Mutating an antibody Fv against a Pseudomonas DUF2513 protein

The target is a DUF2513 domain-containing protein from Pseudomonas. Its site combines helical surface with neighbouring loops.

Target sequence: MKRDKELALRMLQVVQENADTEGMDLAHLRGALPGRHGVWTAEMIYHLGLLVEAGYLSKKAATDIDPTTVQLTWAGHDLIEQLMK

Starting Fv: VH: DVQLQESGPSLVKPSQTLSLTCSVTGDSFSNYTWSWIRKFPGNRLEYMGYVSRSGRTNYNPSLKSRISITRDTSKNQYYLDLNSVTTEDTATYYCANIYDFYWGQGTLVTVSA VL: DIVLTQSPATLSVTPGNSVSLSCRASQSVKQILHWYQQKSHESPRLLIKYAKTLESGIPSRFSGSGSGTDFTLSINSVETEDFGMYFCQQAGKLPYTFGGGTKLEIK

Folding the sequences together gives this model.
């Protein structure tokens, strides 16, 4: 699977626009992207994994009370700026 | 596609427990949250709470001592129990996934002596 | 709880004219604000998700704008099938809440 920089940028921007100090619900990241509601495509899963592993997003696993959340890191903010040049 | 259908009694007496079932059909249930929402006479909508596929729950604090939302993954169903009802609980009850924007048809439940 | 205040409560319009419906949140919900239409005896129908994204199958005469606390649903050239109730809903903070609604009716 190839990197799609436009998809990666869009994912980062959704988090930048919508996360608070606790991050944002991962389901909202999915909902804000095109395609069938509630369905993570293989391409979306791949890019989320790349962004988390590289340290552009952090992911906090769900607990008994809280859903899975994502948060934009300092490096993620920098990547947004780089990709928009 | 996901389809949600409510079932249960249309009439419940005060002080009893209101119990409803939501049956879920369709392609995907992974990571879905299953919510209950009600619409009162006069068009006011209230989010009641959810249960996740993993069993996590979140309840509107206004209902927290009276509400229970559970699920049975083997039957693809989730359930609402609302205890100690009064006439103020008369509403149309919807099962929904408001993250992914799926709604059932709604079922009117009247609480009356 | 985040209170969503919709205005006006009722809006009378002649078909062909354009209207705007307001939703104001008591605190920021960022862009996690959705707009629904509900006609009598029907389930809510999603029109706009995440403040400004038009749902598939919804006519392009519908548009949404806003972020934070002030949101607007706009309908260009209202058609007769557009009459009914309109609700905003936030999913930014638990418990999720709905606005009180705006009734769009024929003038």
């Amino acid at each position: 699977m190839k990197r799609d920089k436009e998809l990666a940028l869009r994912m980062l921007q959704v988090v930048q626009e919508n996360a608070d100090t606790e991050g944002m619900d991962l389901a909202h990241l999915r909902g804000a992207l095109p395609g069938r509601h509630g369905v993570w495509t293989a391409e979306m899963i791949y890019h989320l994994g790349l962004l988390v592993e590289a340290g552009y997003l952090s992911k906090k696993a769900a607990t008994d009370i809280d859903p899975t959340t994502v948060q934009l890191t300092w490096a993620g903010h920098d990547l947004i700026e780089q990709l928009m040049k | 596609d996901v389809q949600l259908q409510e079932s249960g009694p249309s009439l419940v007496k005060p002080s009893q427990t209101l119990s409803l079932t939501c049956s879920v059909t369709g392609d995907s249930f992974s990571n879905y949250t299953w919510s209950w929402i009600r619409k009162f006479p006069g068009n006011r909508l209230e989010y009641m709470g959810y249960v996740s596929r993993s069993g996590r729950t979140n309840y509107n604090p206004s209902l927290k001592s009276r509400i229970s939302i559970t699920r049975d993954t083997s039957k693809n169903q989730y359930y609402l129990d609302l205890n100690s009802v009064t006439t103020e609980d008369t509403a149309t009850y919807y099962c929904a996934n408001i993250y992914d924007f799926y709604w059932g048809q709604g079922t009117l439940v009247t609480v009356s002596a | 709880d985040i209170v969503l205040t919709q205005s006006p409560a009722t809006l009378s319009v002649t078909p062909g004219n354009s209207v705007s419906l307001s939703c104001r949140a008591s605190q920021s919900v960022k862009q996690i604000l959705h707009w629904y239409q509900q006609k009598s005896h029907e389930s809510p129908r999603l029109l706009i998700k995440y403040a400004k994204t038009l749902e598939s199958g919804i006519p392009s005469r519908f548009s949404g704008s806003g972020s934070g606390t002030d949101f607007t649903l706009s309908i260009n050239s209202v058609e007769t099938e557009d009459f009914g109730m309109y609700f905003c809903q936030q999913a930014g903070k638990l418990p999720y809440t709905f606005g009180g609604g705006t009734k769009l009716e024929i003038k």

Residues are numbered sequentially along each chain, and antibody residues carry the label VH or VL. All structures here are computed, and each effect comes from comparing predicted interfaces rather than from measurement.

At the start, VL CDR1 lies against target Asn18, while VL Tyr50 and VH Tyr99 meet target His28. VH CDR3 and VL Lys49 and Glu55 gather around target His37, and VH Arg56 reaches the loop bearing target Asp64. This Fv is the first working design, the one each variant is built on and compared with until a better one replaces it.

1. The VH R56S, VH N58Y variant is predicted to lose affinity for the target. In CDR2, VH Arg56 rests against target Asp64, Asp66 and Pro67, whereas serine only hydrogen-bonds to the Asp64 backbone. Neither residue at VH 58 makes steady contact, and VL Ile32 loses its packing on target Asn18. The new bond may not repay the lost packing, and the working design stays.

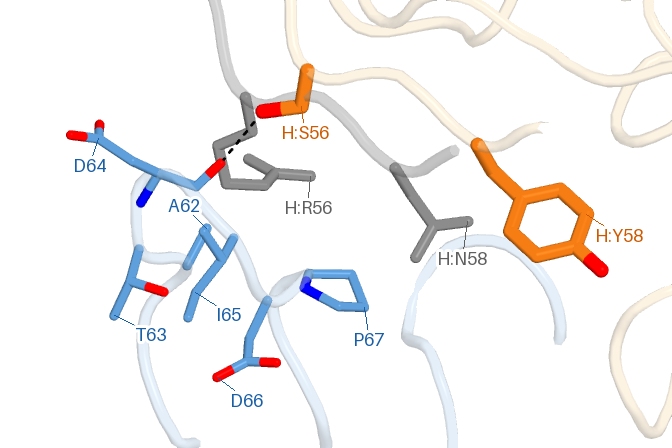
VH R56S and N58Y near target Asp64, Asp66 and Pro67, with old side chains gray, new ones orange and target residues blue. Here and below, any dashes link polar atoms that lie close in one sampled model; the text counts only contacts that most of the models share.

2. Within the binder, the VL Y50R and VL E55Q changes greatly decrease predicted affinity. In CDR2, VL Tyr50 hydrogen-bonds to target His28 and lies against His28, Gly31 and Ala32, while VL Glu55 hydrogen-bonds to target His37. Flexible arginine may cover this helical patch less well than a flat ring, and glutamine removes a charge beside His37. The variant cannot be placed reliably and is discarded.

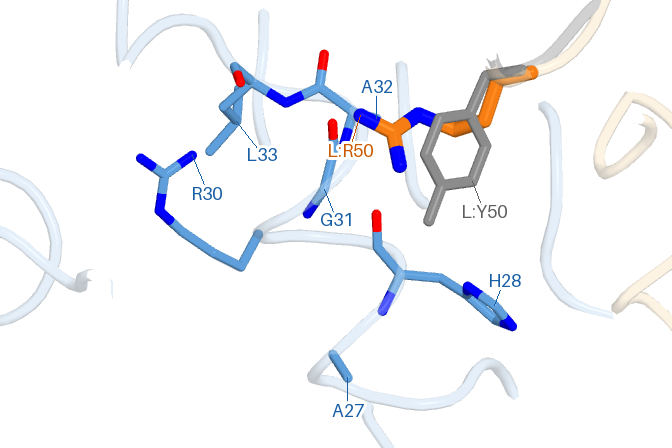
VL Y50R, overlaid on the earlier pose, near target His28, Gly31 and Ala32.

3. Model output for VH S28K with VH F101K: severely impaired binding, with no dependable pose. VH Ser28 has no steady target contact, but VH Phe101 in CDR3 packs against target His37. Exchanging that ring for a charged chain is the likelier cause, although the pair does not isolate it. Neither mutation is kept.

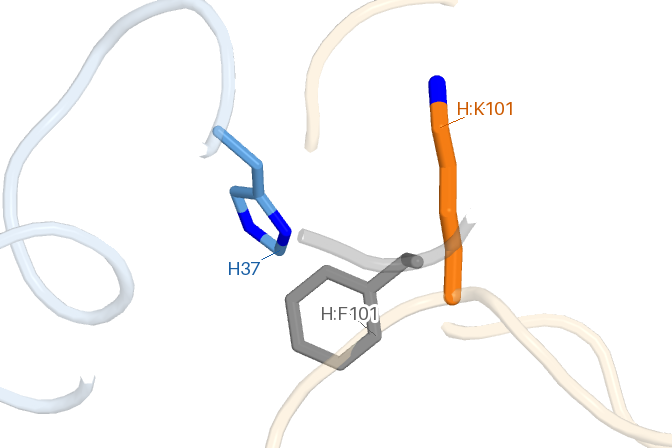
VH F101K beside target His37.

4. The VH Y99H, VL E55Q variant is expected to lose much of its affinity. VH Tyr99 in CDR3 hydrogen-bonds to target Asp25 and contacts Ala27 and His28, which a shorter, more polar histidine may do poorly. VL Glu55 again gives up its charge beside target His37. With the variant's position uncertain, neither explanation can be checked, and the working design stands.

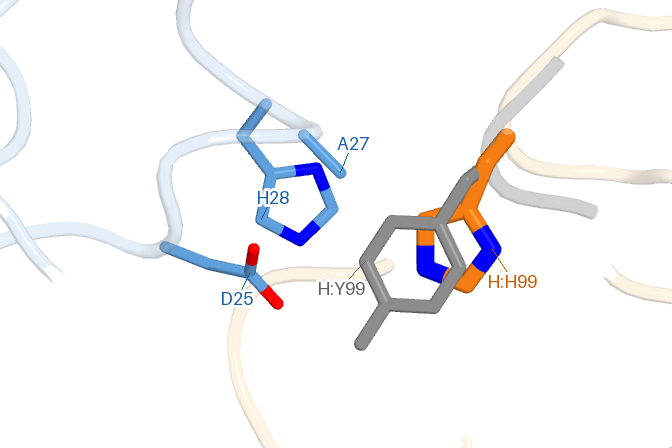
VH Y99H near target Asp25, Ala27 and His28.

5. Together, VH Y102V and VL Y50L sharply decrease modelled affinity. VH Tyr102 in CDR3 packs on target His37 and hydrogen-bonds to its backbone, and VL Tyr50 both packs on and bonds to target His28. Valine and leucine are hydrophobic but offer neither ring nor hydroxyl. No convincing complex emerges, and both tyrosines stay.

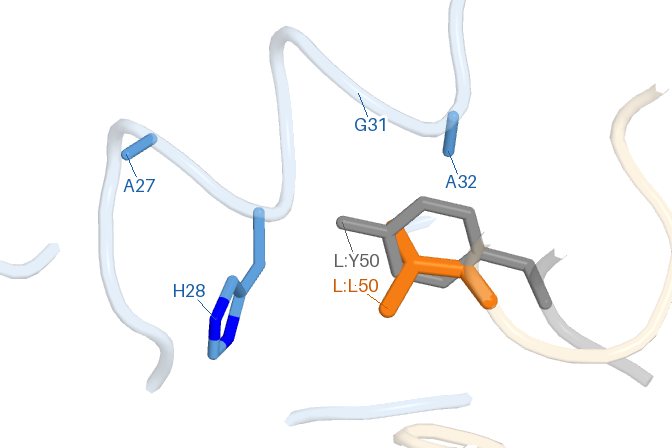
VL Y50L near target Ala27, His28, Gly31 and Ala32.

6. The prediction for VH Y102R with VL K30D is greatly impaired binding. Arginine replaces the ring against target His37, while aspartate shortens a CDR1 side chain that rests on target Asn18 and reverses its charge. Nearby target Glu17 could repel the new acid, but the pose is too uncertain to tell. The pair is dropped.

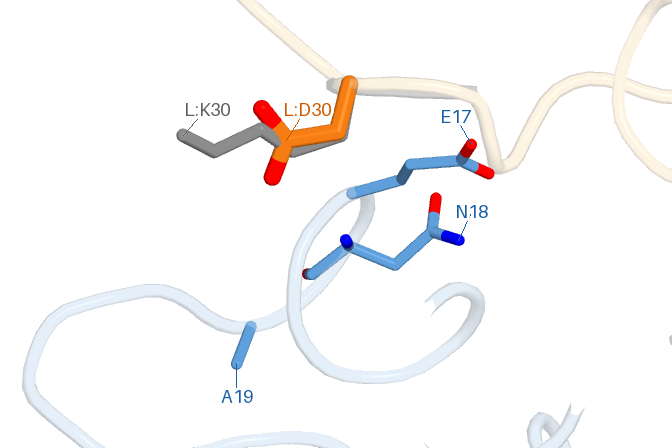
VL K30D, overlaid on the earlier pose, near target Glu17, Asn18 and Ala19.

7. The VH S28T, VL Y50E variant is predicted to lose affinity heavily and has no settled pose. The VH mutation is conservative and falls at a position without steady contact. Suspicion therefore rests on VL Glu50, which would set a charge against the small, nonpolar target Gly31 and Ala32. The starting Fv remains the working design.

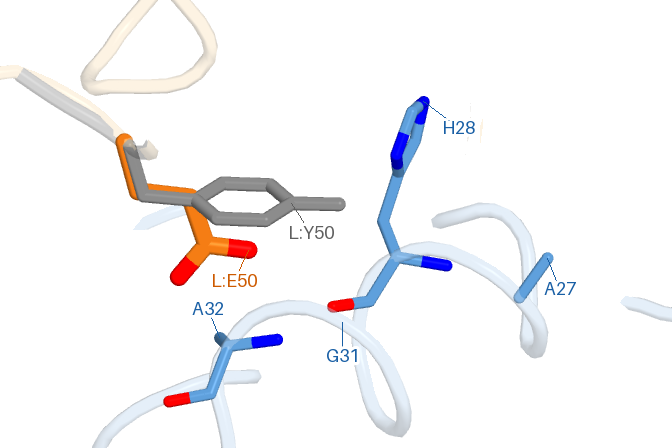
VL Y50E, overlaid on the earlier pose, near target His28, Gly31 and Ala32.

8. Within the binder, VH Y32K and VH Y50L increase predicted affinity. In CDR1, VH Tyr32 only grazes target His37, whereas lysine hydrogen-bonds to the backbone of target Gly38. A long, flexible donor is well suited to reaching a loop carbonyl. VH position 50 makes no steady contact either way, and VH Arg56 loses its packing on target Pro67. The new bond plausibly explains the gain, though VH Leu50 may help indirectly. Both mutations enter the working design.

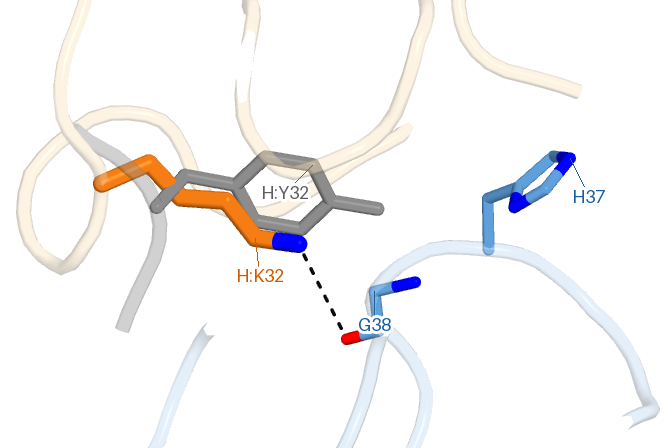
VH Y32K beside target His37 and Gly38.

9. Model output for VH K32L with VL Y50S: much weaker binding, without a reliable pose. The leucine side chain cannot donate the new bond to target Gly38. Serine retains a hydroxyl but is probably too short to replace the tyrosine's bonds to target His28 or to cover Gly31 and Ala32. The design from variant 8 stands.

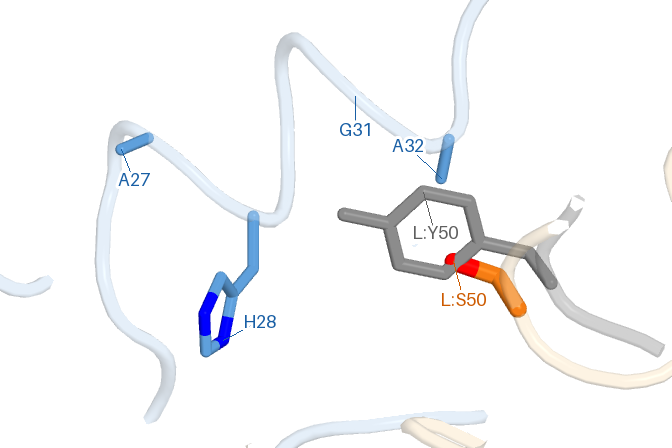
VL Y50S near target His28, Gly31 and Ala32.

10. The VH R56H, VH Y99I variant is predicted to gain affinity. VH Arg56 by now packs only on target Ile65; histidine keeps that contact, adds packing on Asp64 and hydrogen-bonds to the Asp64 backbone. VH Ile99 touches target Ala27 and His28 more lightly than tyrosine does, and VL Tyr50 loses a bond to the His28 backbone. A compact ring that both packs and bonds may outweigh these losses, but its share is not isolated. Both mutations are carried forward.

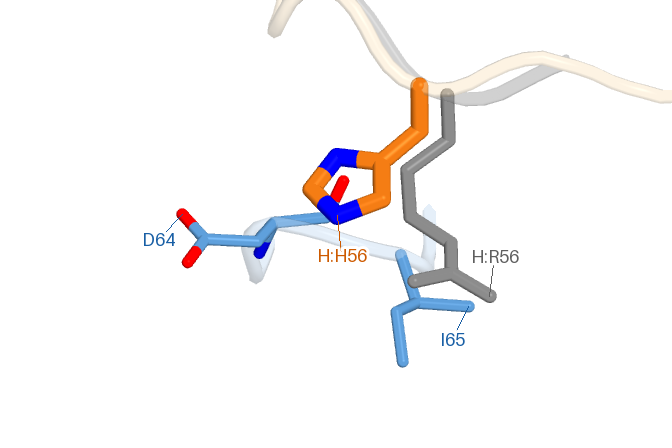
VH R56H beside target Asp64 and Ile65.

11. The VH D100Q and VL Y50H changes greatly decrease computed affinity and are not adopted. VH Asp100 in CDR3 sits against target Gly38, where the longer, neutral glutamine may fit poorly. Histidine keeps a ring at VL 50 but lacks tyrosine's reach for bonding to target His28. No trustworthy pose is available to separate these possibilities.

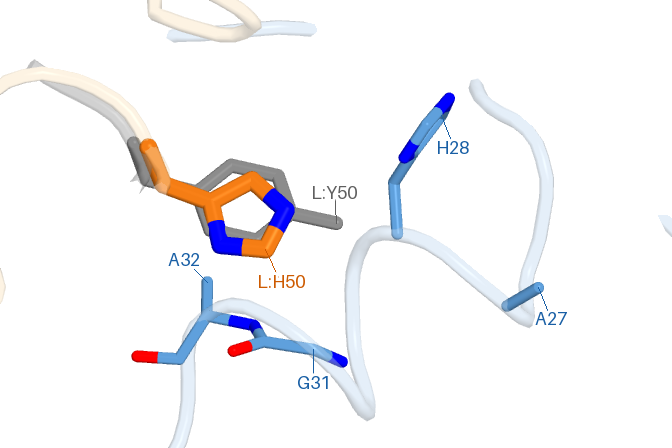
VL Y50H, overlaid on the earlier pose, near target His28, Gly31 and Ala32.

12. The prediction for VH K32S with VL K30Y is severely impaired binding, with the Fv's placement uncertain. Serine is probably too short to reach the target Gly38 backbone, and tyrosine puts a rigid ring where a flexible chain rests on target Asn18. Both lysines remain in the working design.

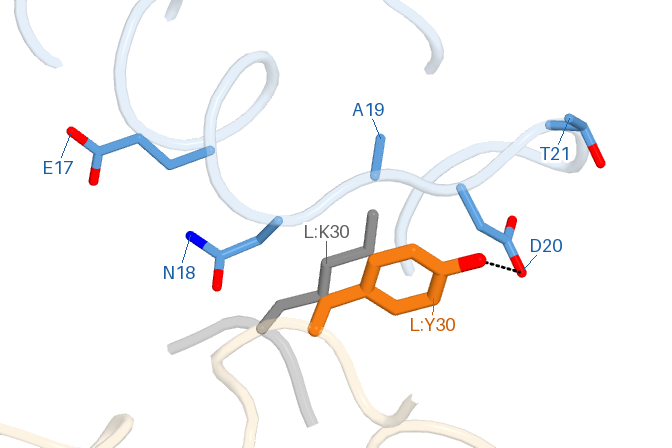
VL K30Y near target Glu17, Asn18 and Asp20.

13. The VH F101D, VL Y50S variant is expected to lose a great deal of affinity. Small polar groups replace the rings that lie against target His37 and against target His28, Gly31 and Ala32. The loss of packing at either patch could explain why no credible complex forms. The variant is set aside.

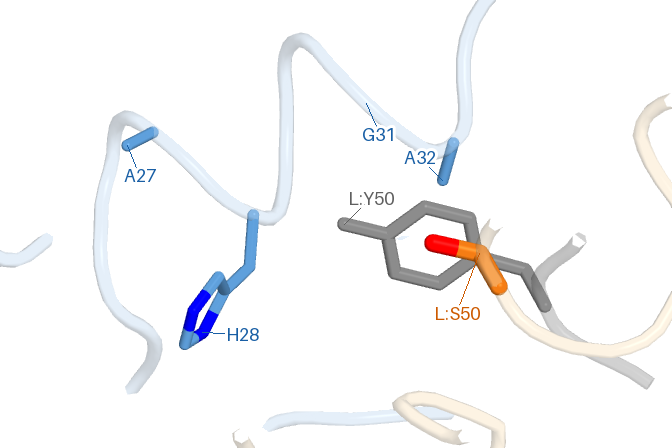
VL Y50S near target Ala27, His28, Gly31 and Ala32.

14. Within the binder, VH D100N and VL Y50T sharply decrease predicted affinity and leave the pose unresolved. Asparagine preserves the size of the residue against target Gly38 but removes its charge. Threonine, like serine, offers a hydroxyl without the ring that carries it to target His28. Every replacement of VL Tyr50 so far fares badly, though always alongside another mutation. Neither change is kept.

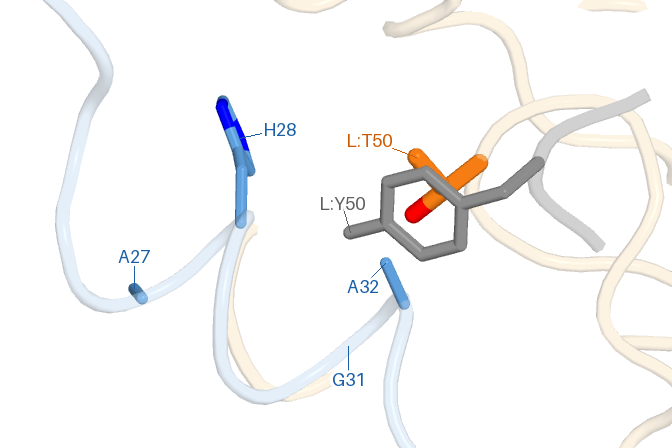
VL Y50T near target His28, Gly31 and Ala32.

15. Model output for VL T53S with VL A91S: improved binding. In CDR2, VL Thr53 brushes target Ala32, while serine makes no steady contact. In CDR3, VL Ser91 hydrogen-bonds to target His28 through its own backbone, just as alanine does. These contacts do not explain the gain. Both mutations join the working design.

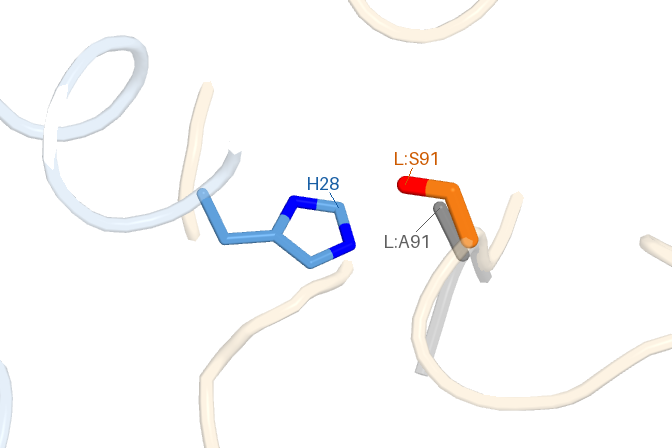
VL A91S beside target His28.

16. The VH F101I, VH Y102F variant is predicted to lose affinity by a wide margin. Both new residues still pack on target His37, and VH Ile99 gains packing on target His28, but the bond from VH 102 to the His37 backbone disappears. Phenylalanine is tyrosine without its hydroxyl, so that group appears important, although isoleucine may also fit less well at VH 101. The working design is unchanged.

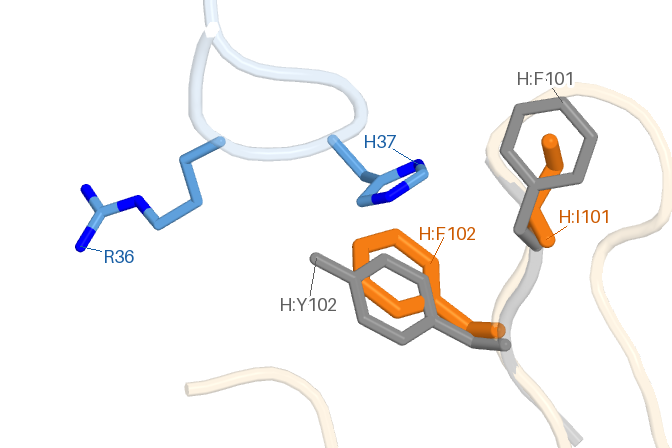
VH F101I and Y102F near target Arg36 and His37.

17. The VH H56S and VL S91G changes decrease modelled affinity. VH Ser56 bonds to the target Asp64 backbone but gives up histidine's packing on Ile65, a trade resembling that in variant 1. VL Gly91 keeps the backbone bond to target His28, though glycine may loosen the loop. Added packing by VL Lys30 on target Asp20 and VL Glu55 on target His37 does not compensate, and the pair is dropped.

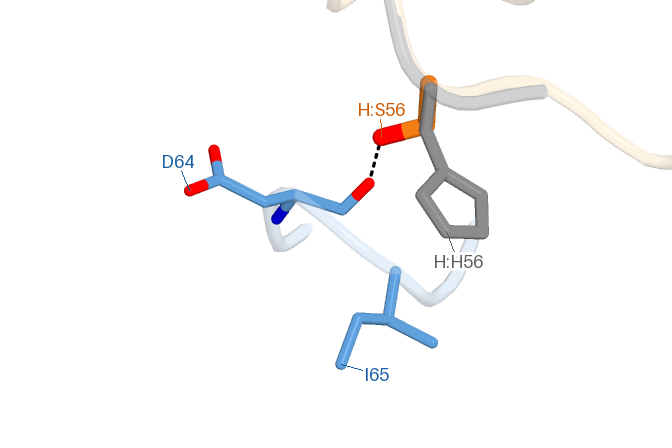
VH H56S beside target Asp64 and Ile65.

18. The prediction for VH R53S with VL S91T is essentially unaltered binding. VH Arg53 in CDR2 only skims target Pro67 and Thr68, so serine has little contact to lose. VL Thr91 preserves the bond to target His28, as expected of a main-chain interaction. The working design is retained.

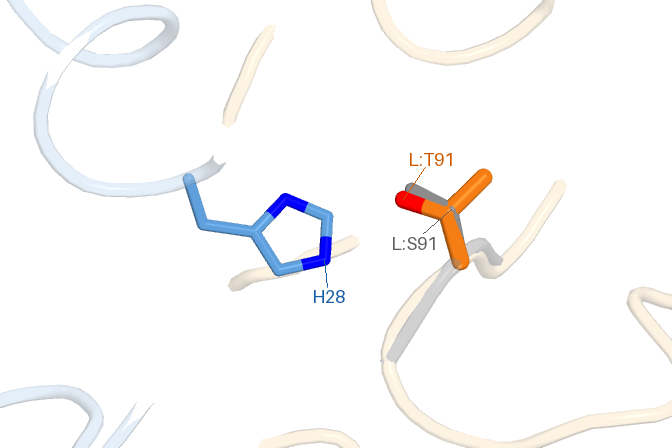
VL S91T beside target His28.

The best design overall is variant 15, which carries VH Y32K, Y50L, R56H and Y99I with VL T53S and A91S. Its interface is modelled with confidence, and it is predicted to bind far better than the starting Fv.

Final Fv: VH: DVQLQESGPSLVKPSQTLSLTCSVTGDSFSNKTWSWIRKFPGNRLEYMGLVSRSGHTNYNPSLKSRISITRDTSKNQYYLDLNSVTTEDTATYYCANIIDFYWGQGTLVTVSA VL: DIVLTQSPATLSVTPGNSVSLSCRASQSVKQILHWYQQKSHESPRLLIKYAKSLESGIPSRFSGSGSGTDFTLSINSVETEDFGMYFCQQSGKLPYTFGGGTKLEIK

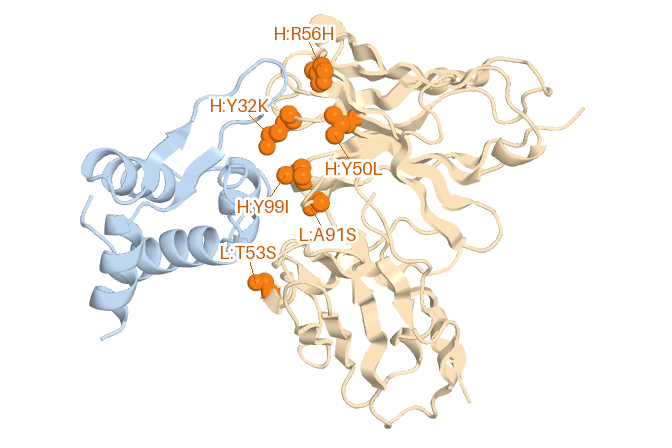
The final complex, with the target pale blue, the binder pale orange and side chains that differ from the start as orange spheres.

The predictions favor a binder that grips both target histidines, although paired mutations leave each residue's share an inference. At target His28, Gly31 and Ala32, they favor VL Tyr50, whose ring covers the helix while its hydroxyl can hydrogen-bond. Neighbouring VL 91 bonds through its backbone and accepts serine or threonine, and isoleucine suffices at VH 99. Around target His37, they favor VH Phe101, VH Tyr102 with its hydroxyl, and the acidic VH Asp100 and VL Glu55.

Toward the edges, the favored residues are a long donor such as VH Lys32 for the target Gly38 backbone, a side chain large enough to pack on target Ile65 such as VH His56, and VL Lys30 against target Asn18. In the final model, VL Lys49 also bonds to the backbone of target Gly31 and Leu33, VH Ser54 bonds to that of target Asp64, and VH Asp1 forms a salt bridge with target Arg36. The predictions argue against replacing VL Tyr50, VH Phe101 or VH Tyr102, even conservatively, and against trading packing at VH 56 for a lone hydrogen bond.